Student: A tryptophan sits in the binding site of this target, a chromosome segregation ATPase from Actinopolymorpha. How does the 65-residue minibinder meet it?

The target sequence is: MKAATPTGKAAVCARALAVQNSVGVLTAQDYTKVRNSQQNIAQVQKNLQSLQAVAPPEWKEQIAALSRAVSQLGKAIENLQGQATTAKAWQALGSAAEGVGKSTDNLRQSLSSTCPDLREGLAH

The starting binder is: NERERQIRRLRRLRRYLRRKIRRLRAAIAASGSPSSGSFNVDEWYYRFYRQLLRLNEKYLAKLEN

Tutor: That is the target's W90, flanked by binder residues L13 on helix 1 and L52, L55, N56 and Y59 on helix 2. Further along, binder F48, W44 and F39 lie against the target's helices. None of these binders has been made or assayed, so every structure and outcome is a prediction. Each round builds on the best design so far, the baseline.

Student: Round 1 pairs the replacements L52I and L55Q. Both leucines touch target Y31 and W90, and L52 also reaches L93. Does the pair improve binding?

Tutor: No, predicted binding is far worse. The binder shifts, and both positions lose Y31. Either the altered branching or the added polarity could be responsible.

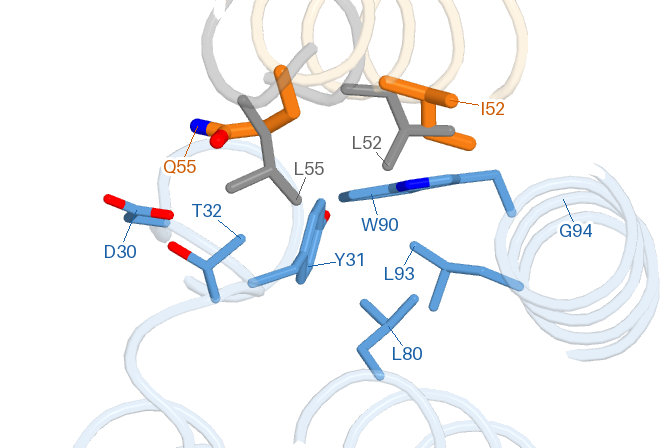
L52I and L55Q near target Y31, W90 and L93, with old side chains gray, new ones orange and target residues blue. Dashes in these pictures mark polar contacts in a single prediction; the discussion ignores those that don't recur across predictions.

Student: Round 2 combines L10R, where helix 1 rests on target T85, with L52Y, beside target Y31, W90 and L93. How does it stack up against the baseline?

Tutor: Far behind in the prediction, with no reliable placement on the target. Tyrosine may be too bulky, or arginine poorly accommodated, but there are no trustworthy contacts to judge by.

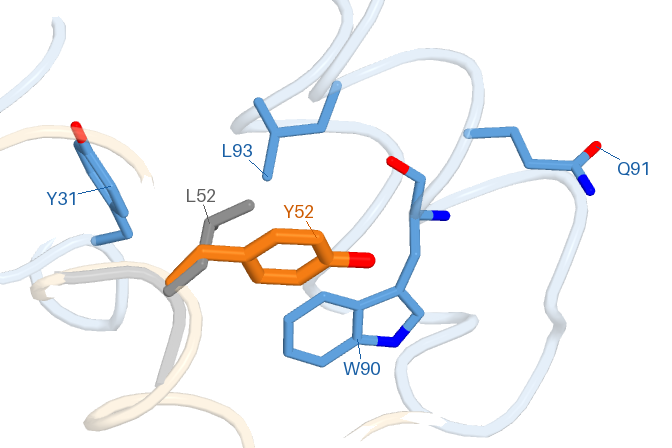
L52Y laid onto the earlier design's pose, near target Y31, W90, Q91 and L93.

Student: Round 3 takes L55Q alone, changing the leucine against target Y31 and W90. Which direction does binding move?

Tutor: Downward, as modelled. Q55 keeps both neighbours, touches target D30 and hydrogen-bonds to Y31's backbone. Other hydrogen bonds appear too, but binder L10 loses T85 and N56 loses W90. The cost may lie in how this particular design resettles around glutamine.

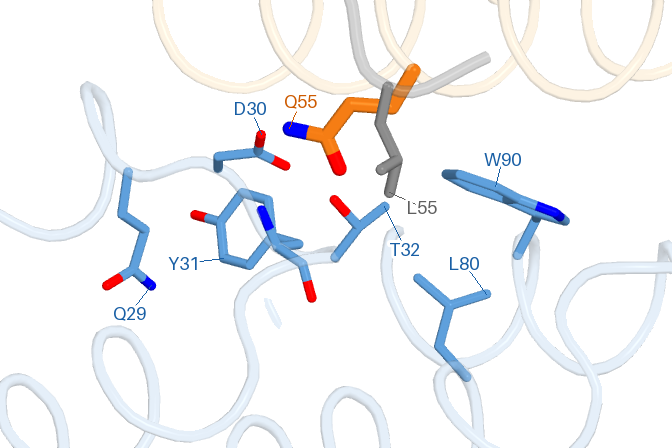
L55Q beside target D30, Y31 and W90.

Student: Round 4 is V41K, early in helix 2, where valine lies against target G101 and D105. Does it leave affinity intact?

Tutor: No, predicted affinity actually increases, and this becomes the baseline. K41 keeps both contacts, while binder Y45 gains packing on target G101 and a hydrogen bond to K102's backbone. A positive charge plausibly suits the acidic D105, although no salt bridge appears.

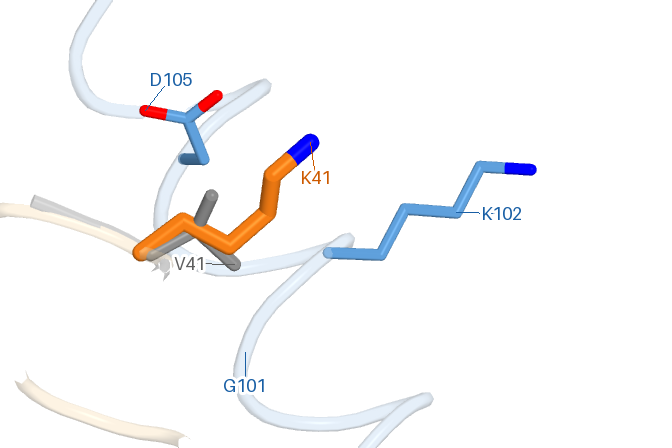
V41K beside target G101, K102 and D105.

Student: Suppose the baseline acquires Y59L in round 5, replacing a tyrosine late in helix 2 that touches target A84 and W90. Where would binding move?

Tutor: Probably nowhere; the prediction stays flat, and Y59 remains. Leucine reaches the same two residues, suggesting that hydrophobic contact here needs neither a ring nor a hydroxyl.

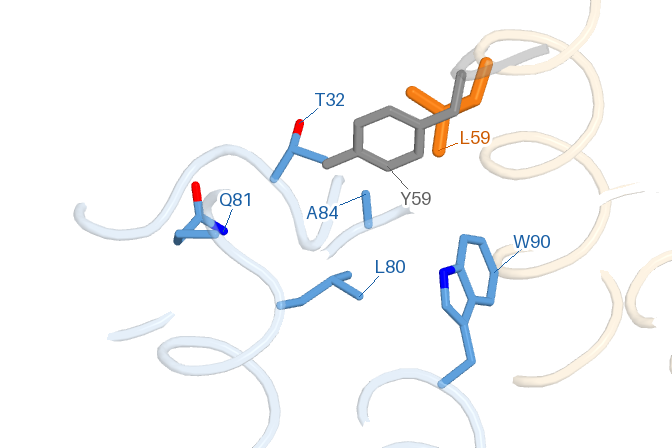
Y59L near target T32, A84 and W90.

Student: Round 6 is R12K, at a helix 1 position with no lasting target contact. Would you estimate that it strengthens, weakens or preserves binding?

Tutor: Preserves it, by this estimate. Lysine keeps the charge and likewise finds no steady partner, so the target presumably sees little difference. The baseline keeps R12.

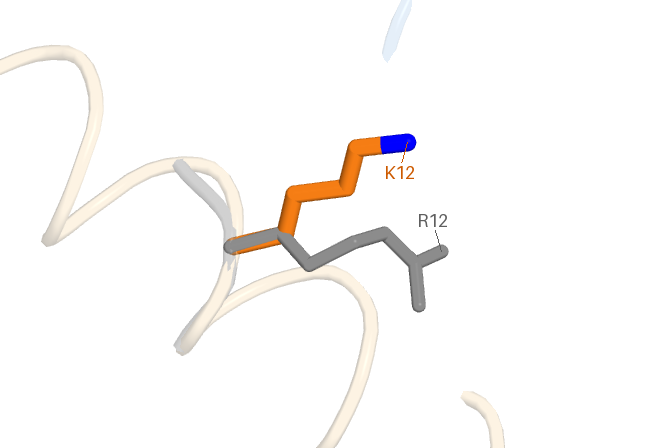
R12K, with no target residue close enough to be drawn.

Student: Round 7 tries Y59K, again at the tyrosine against target A84 and W90. Does that bind better?

Tutor: No, it is predicted to bind worse. K59 still touches both; elsewhere, binder L17 gains W90 and L52 loses target Y31. A charged tip probably suits this nonpolar patch less well than tyrosine or leucine does.

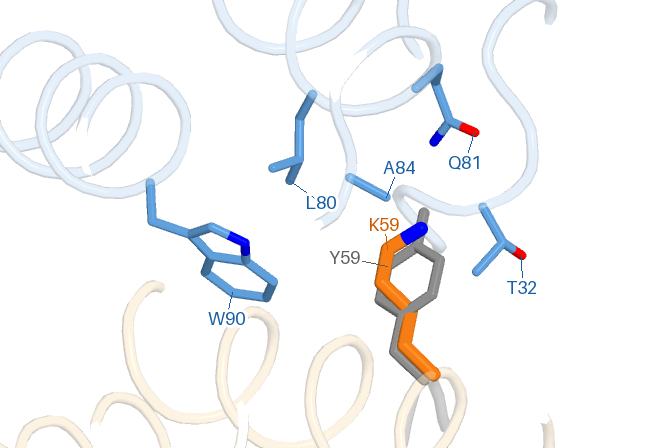
Y59K near target T32, A84 and W90.

Student: Round 8 combines Q6E and Y45D. Q6, on helix 1, touches target T85; Y45, on helix 2, lies against target E98 and G101 and hydrogen-bonds to the backbones of E98 and K102. How does the variant compare?

Tutor: It is computed to fall far behind. E6 still touches T85, but D45 loses the tyrosine's contacts and puts a negative charge near E98. Binder K58 also loses its salt bridge to target D30. Repulsion and lost packing at 45 are plausible causes, though Q6E may contribute.

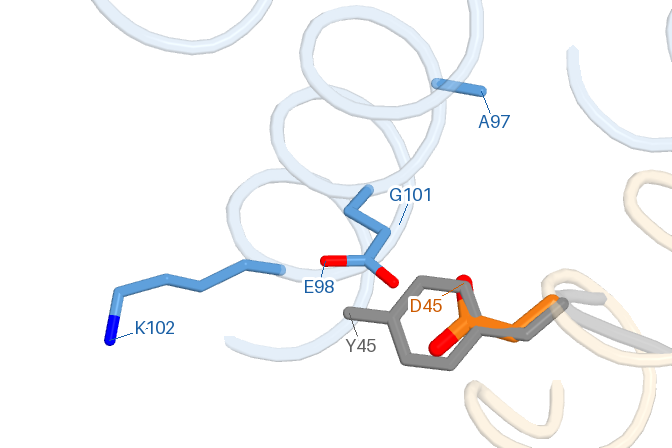
Y45D beside target E98, G101 and K102.

Student: Round 9 is F48H, in the middle of helix 2, where phenylalanine nestles against target Y31, L93 and A97. Which way does binding go?

Tutor: Sharply downward in the prediction. H48 hydrogen-bonds to target Y31 and the backbone of L26, and touches L26, T27, Y31 and A97, but loses L93. Binder Y45 also loses its bond to K102. The new bonds probably cannot repay the cost of taking a polar ring out of water into a greasy pocket.

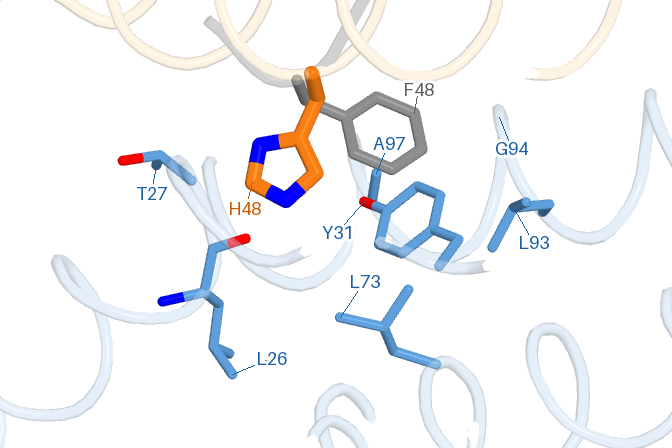
F48H among target L26, T27, Y31, L93 and A97.

Student: Round 10 brings L52M, at the leucine touching target Y31, W90 and L93. Is affinity left intact?

Tutor: Yes, predicted affinity is intact, and L52 stays. Methionine keeps W90 and L93 and trades Y31 for target G94. Its flexible, nonpolar chain seems to fill the space about equally well.

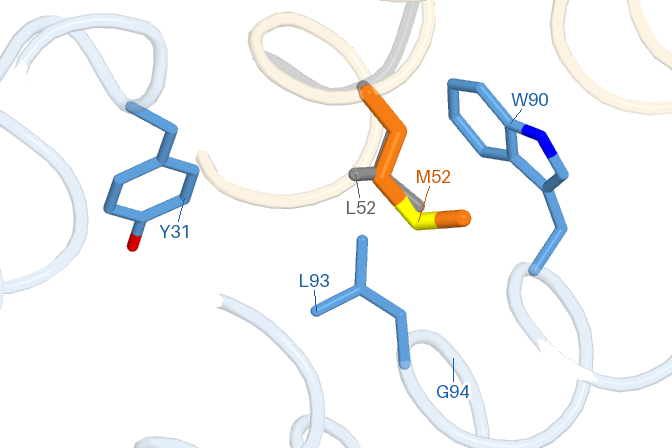
L52M near target Y31, W90, L93 and G94.

Student: In round 11, imagine the baseline gaining R47K and N56D on helix 2. R47 touches target T27, and N56 touches W90. Which direction would binding move?

Tutor: Far downward, the prediction says. Both contacts survive, but binder K20 loses a salt bridge to target E98, and L52 loses Y31. A negative charge against W90 may be costly, although the pair leaves neither replacement isolated.

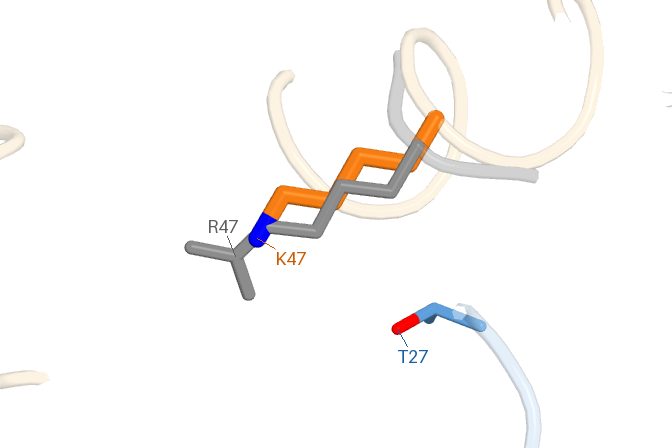
R47K beside target T27.

Student: Round 12 is S38D, in the binder's loop, where serine just grazes target Q20. What is your estimate: stronger, weaker or preserved binding?

Tutor: Preserved, by this estimate, so S38 stays. D38 rests against target R119 and forms a backbone-to-backbone hydrogen bond with it. That bond needs no particular side chain, and the added contact seems to bring little.

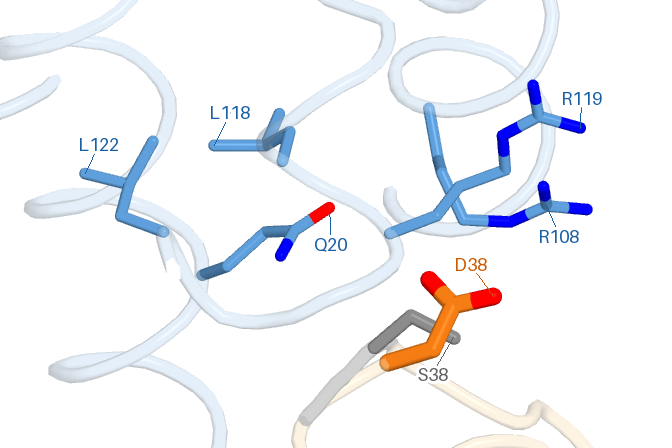
S38D near target Q20, R108 and R119.

Student: Round 13 pairs Q51N and N56V on helix 2. Q51 hydrogen-bonds to target T27's backbone and touches Y31, while N56 meets W90. Does the binder bind better?

Tutor: Yes, predicted binding goes up, and both replacements join V41K in the baseline. N51 bonds to the backbones of target T27 and Q29 and touches T27 and A28, while V56 lies against W90. Several surrounding contacts rearrange. The shorter amide may fit that backbone well, and valine may suit the tryptophan ring, but the credit cannot be divided.

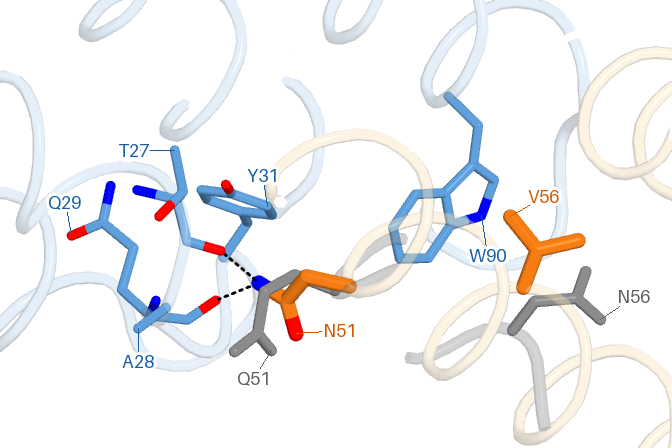
Q51N and N56V near target T27, A28, Q29 and W90.

Student: Round 14 is Y49H. This helix 2 tyrosine leans on target E98 and hydrogen-bonds to it. Where does the variant stand against the baseline?

Tutor: Far behind, as computed. H49 loses E98 and only brushes target G94, while binder F48 loses its own G94 contact. Those changes alone do not establish why the drop is so large.

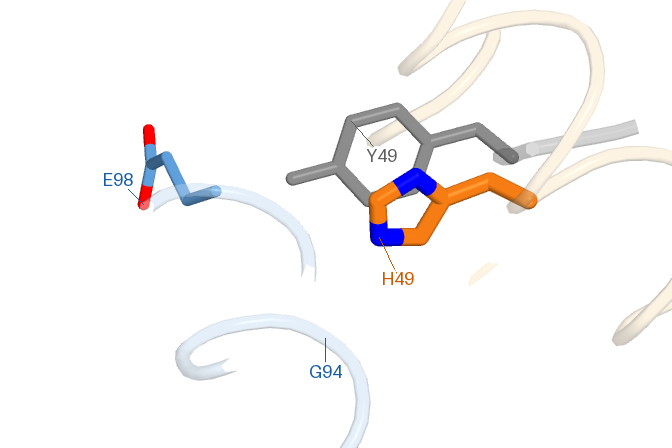
Y49H near target G94 and E98.

Student: Round 15 makes Q6K, where glutamine lightly brushes target T85 and T86. Which direction does binding take?

Tutor: Upward in the prediction, so K6 enters the baseline. Lysine settles against T85, perhaps using its long hydrocarbon stem. No salt bridge appears, so a role for the charge is uncertain.

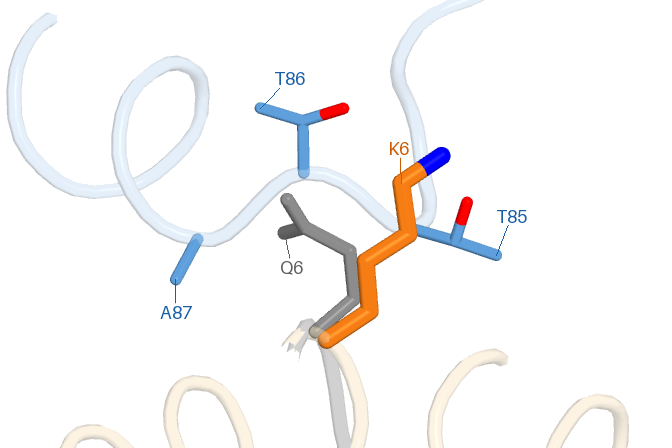
Q6K beside target T85, T86 and A87.

Student: Round 16 is L13A, on helix 1, where leucine contacts target A87, W90 and Q91. Does affinity hold?

Tutor: No, predicted affinity drops steeply. Alanine keeps A87 and W90 but loses Q91. Binder Y16 and Y49 gain contacts, while L10, F48 and L63 lose some. Leucine's bulk probably fills space beside W90 and steadies the surrounding packing.

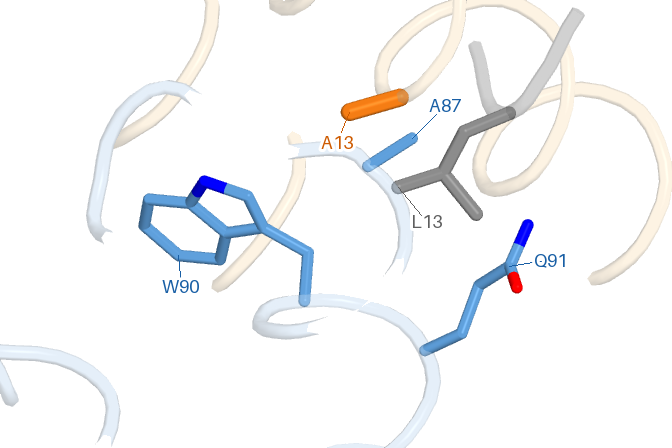
L13A beside target A87, W90 and Q91.

Student: Suppose round 17 gives the baseline Y49T, replacing the tyrosine bonded to target E98. Where would binding go?

Tutor: Probably nowhere; it is modelled as flat, and Y49 stays. T49 has no lasting target contact, while binder N51 gains a hydrogen bond to target Y31. The E98 contact therefore looks dispensable. Histidine's penalty may reflect something particular to that residue or to the earlier baseline.

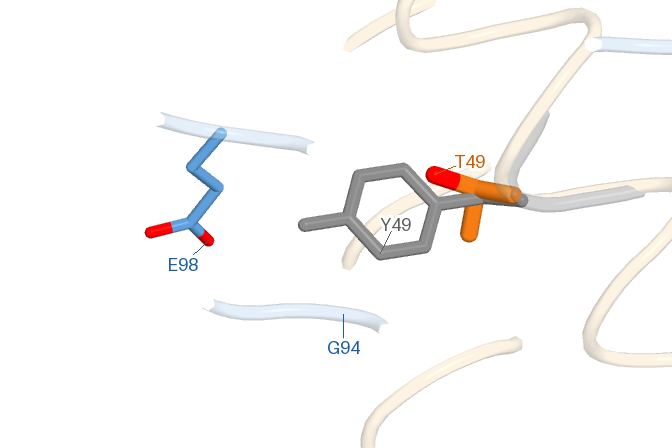
Y49T near target G94 and E98.

Student: Round 18 revisits L55Q on the current baseline, where leucine touches target D30, Y31 and W90. Do you expect it to strengthen, weaken or preserve binding?

Tutor: Preserve it, by this estimate, so L55 remains. Q55 keeps those neighbours and bonds to the backbones of target Q29 and Y31, while binder L52 gains Y31 and L93. Unlike in round 3, position 56, now valine, keeps hold of W90. A replacement's cost appears to depend on its surroundings.

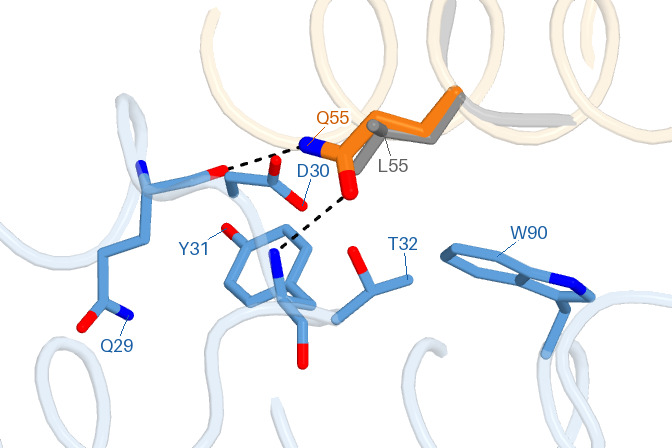
L55Q beside target Q29, D30, Y31 and W90.

Student: Which design comes out best overall?

Tutor: The one carrying Q6K, V41K, Q51N and N56V. It is predicted to bind far better than the start, with a confidently modelled interface.

Its sequence is: NERERKIRRLRRLRRYLRRKIRRLRAAIAASGSPSSGSFNKDEWYYRFYRNLLRLVEKYLAKLEN

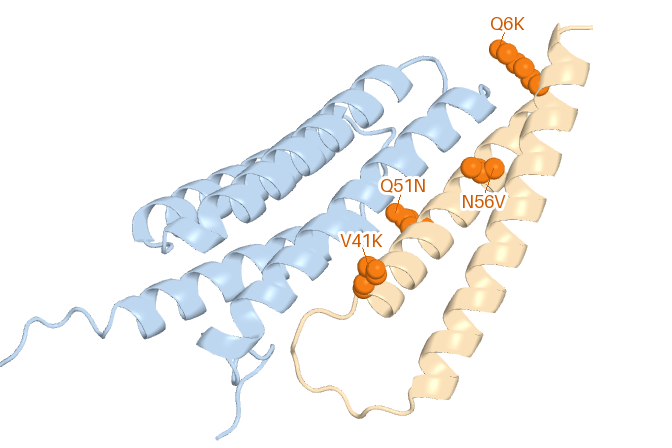
The whole final complex, with the target pale blue, the binder pale orange and side chains that differ from the start as orange spheres.

Student: So what does this target want from a binder?

Tutor: The predictions favor nonpolar packing around target W90 and Y31: phenylalanine at binder position 48, leucine's bulk at 13, leucine or methionine at 52, and tyrosine or leucine at 59. Leucine is the safer choice at 55, where glutamine's fit depends on context. Binder F39 and W44 extend the packing, though no round probes them.

Around that core, they favor lysine at 41 near target D105, lysine at 6 against T85, and asparagine at 51 together with valine at 56. Binder Y45 and K20 engage target E98, while position 49 accepts tyrosine or threonine. The replacements tried at 12 and 38 make little difference.

They disfavor histidine at 48 or 49, alanine at 13 and lysine at 59. Aspartate at 45 or 56 and isoleucine or tyrosine at 52 also look risky, though that evidence comes only from paired replacements.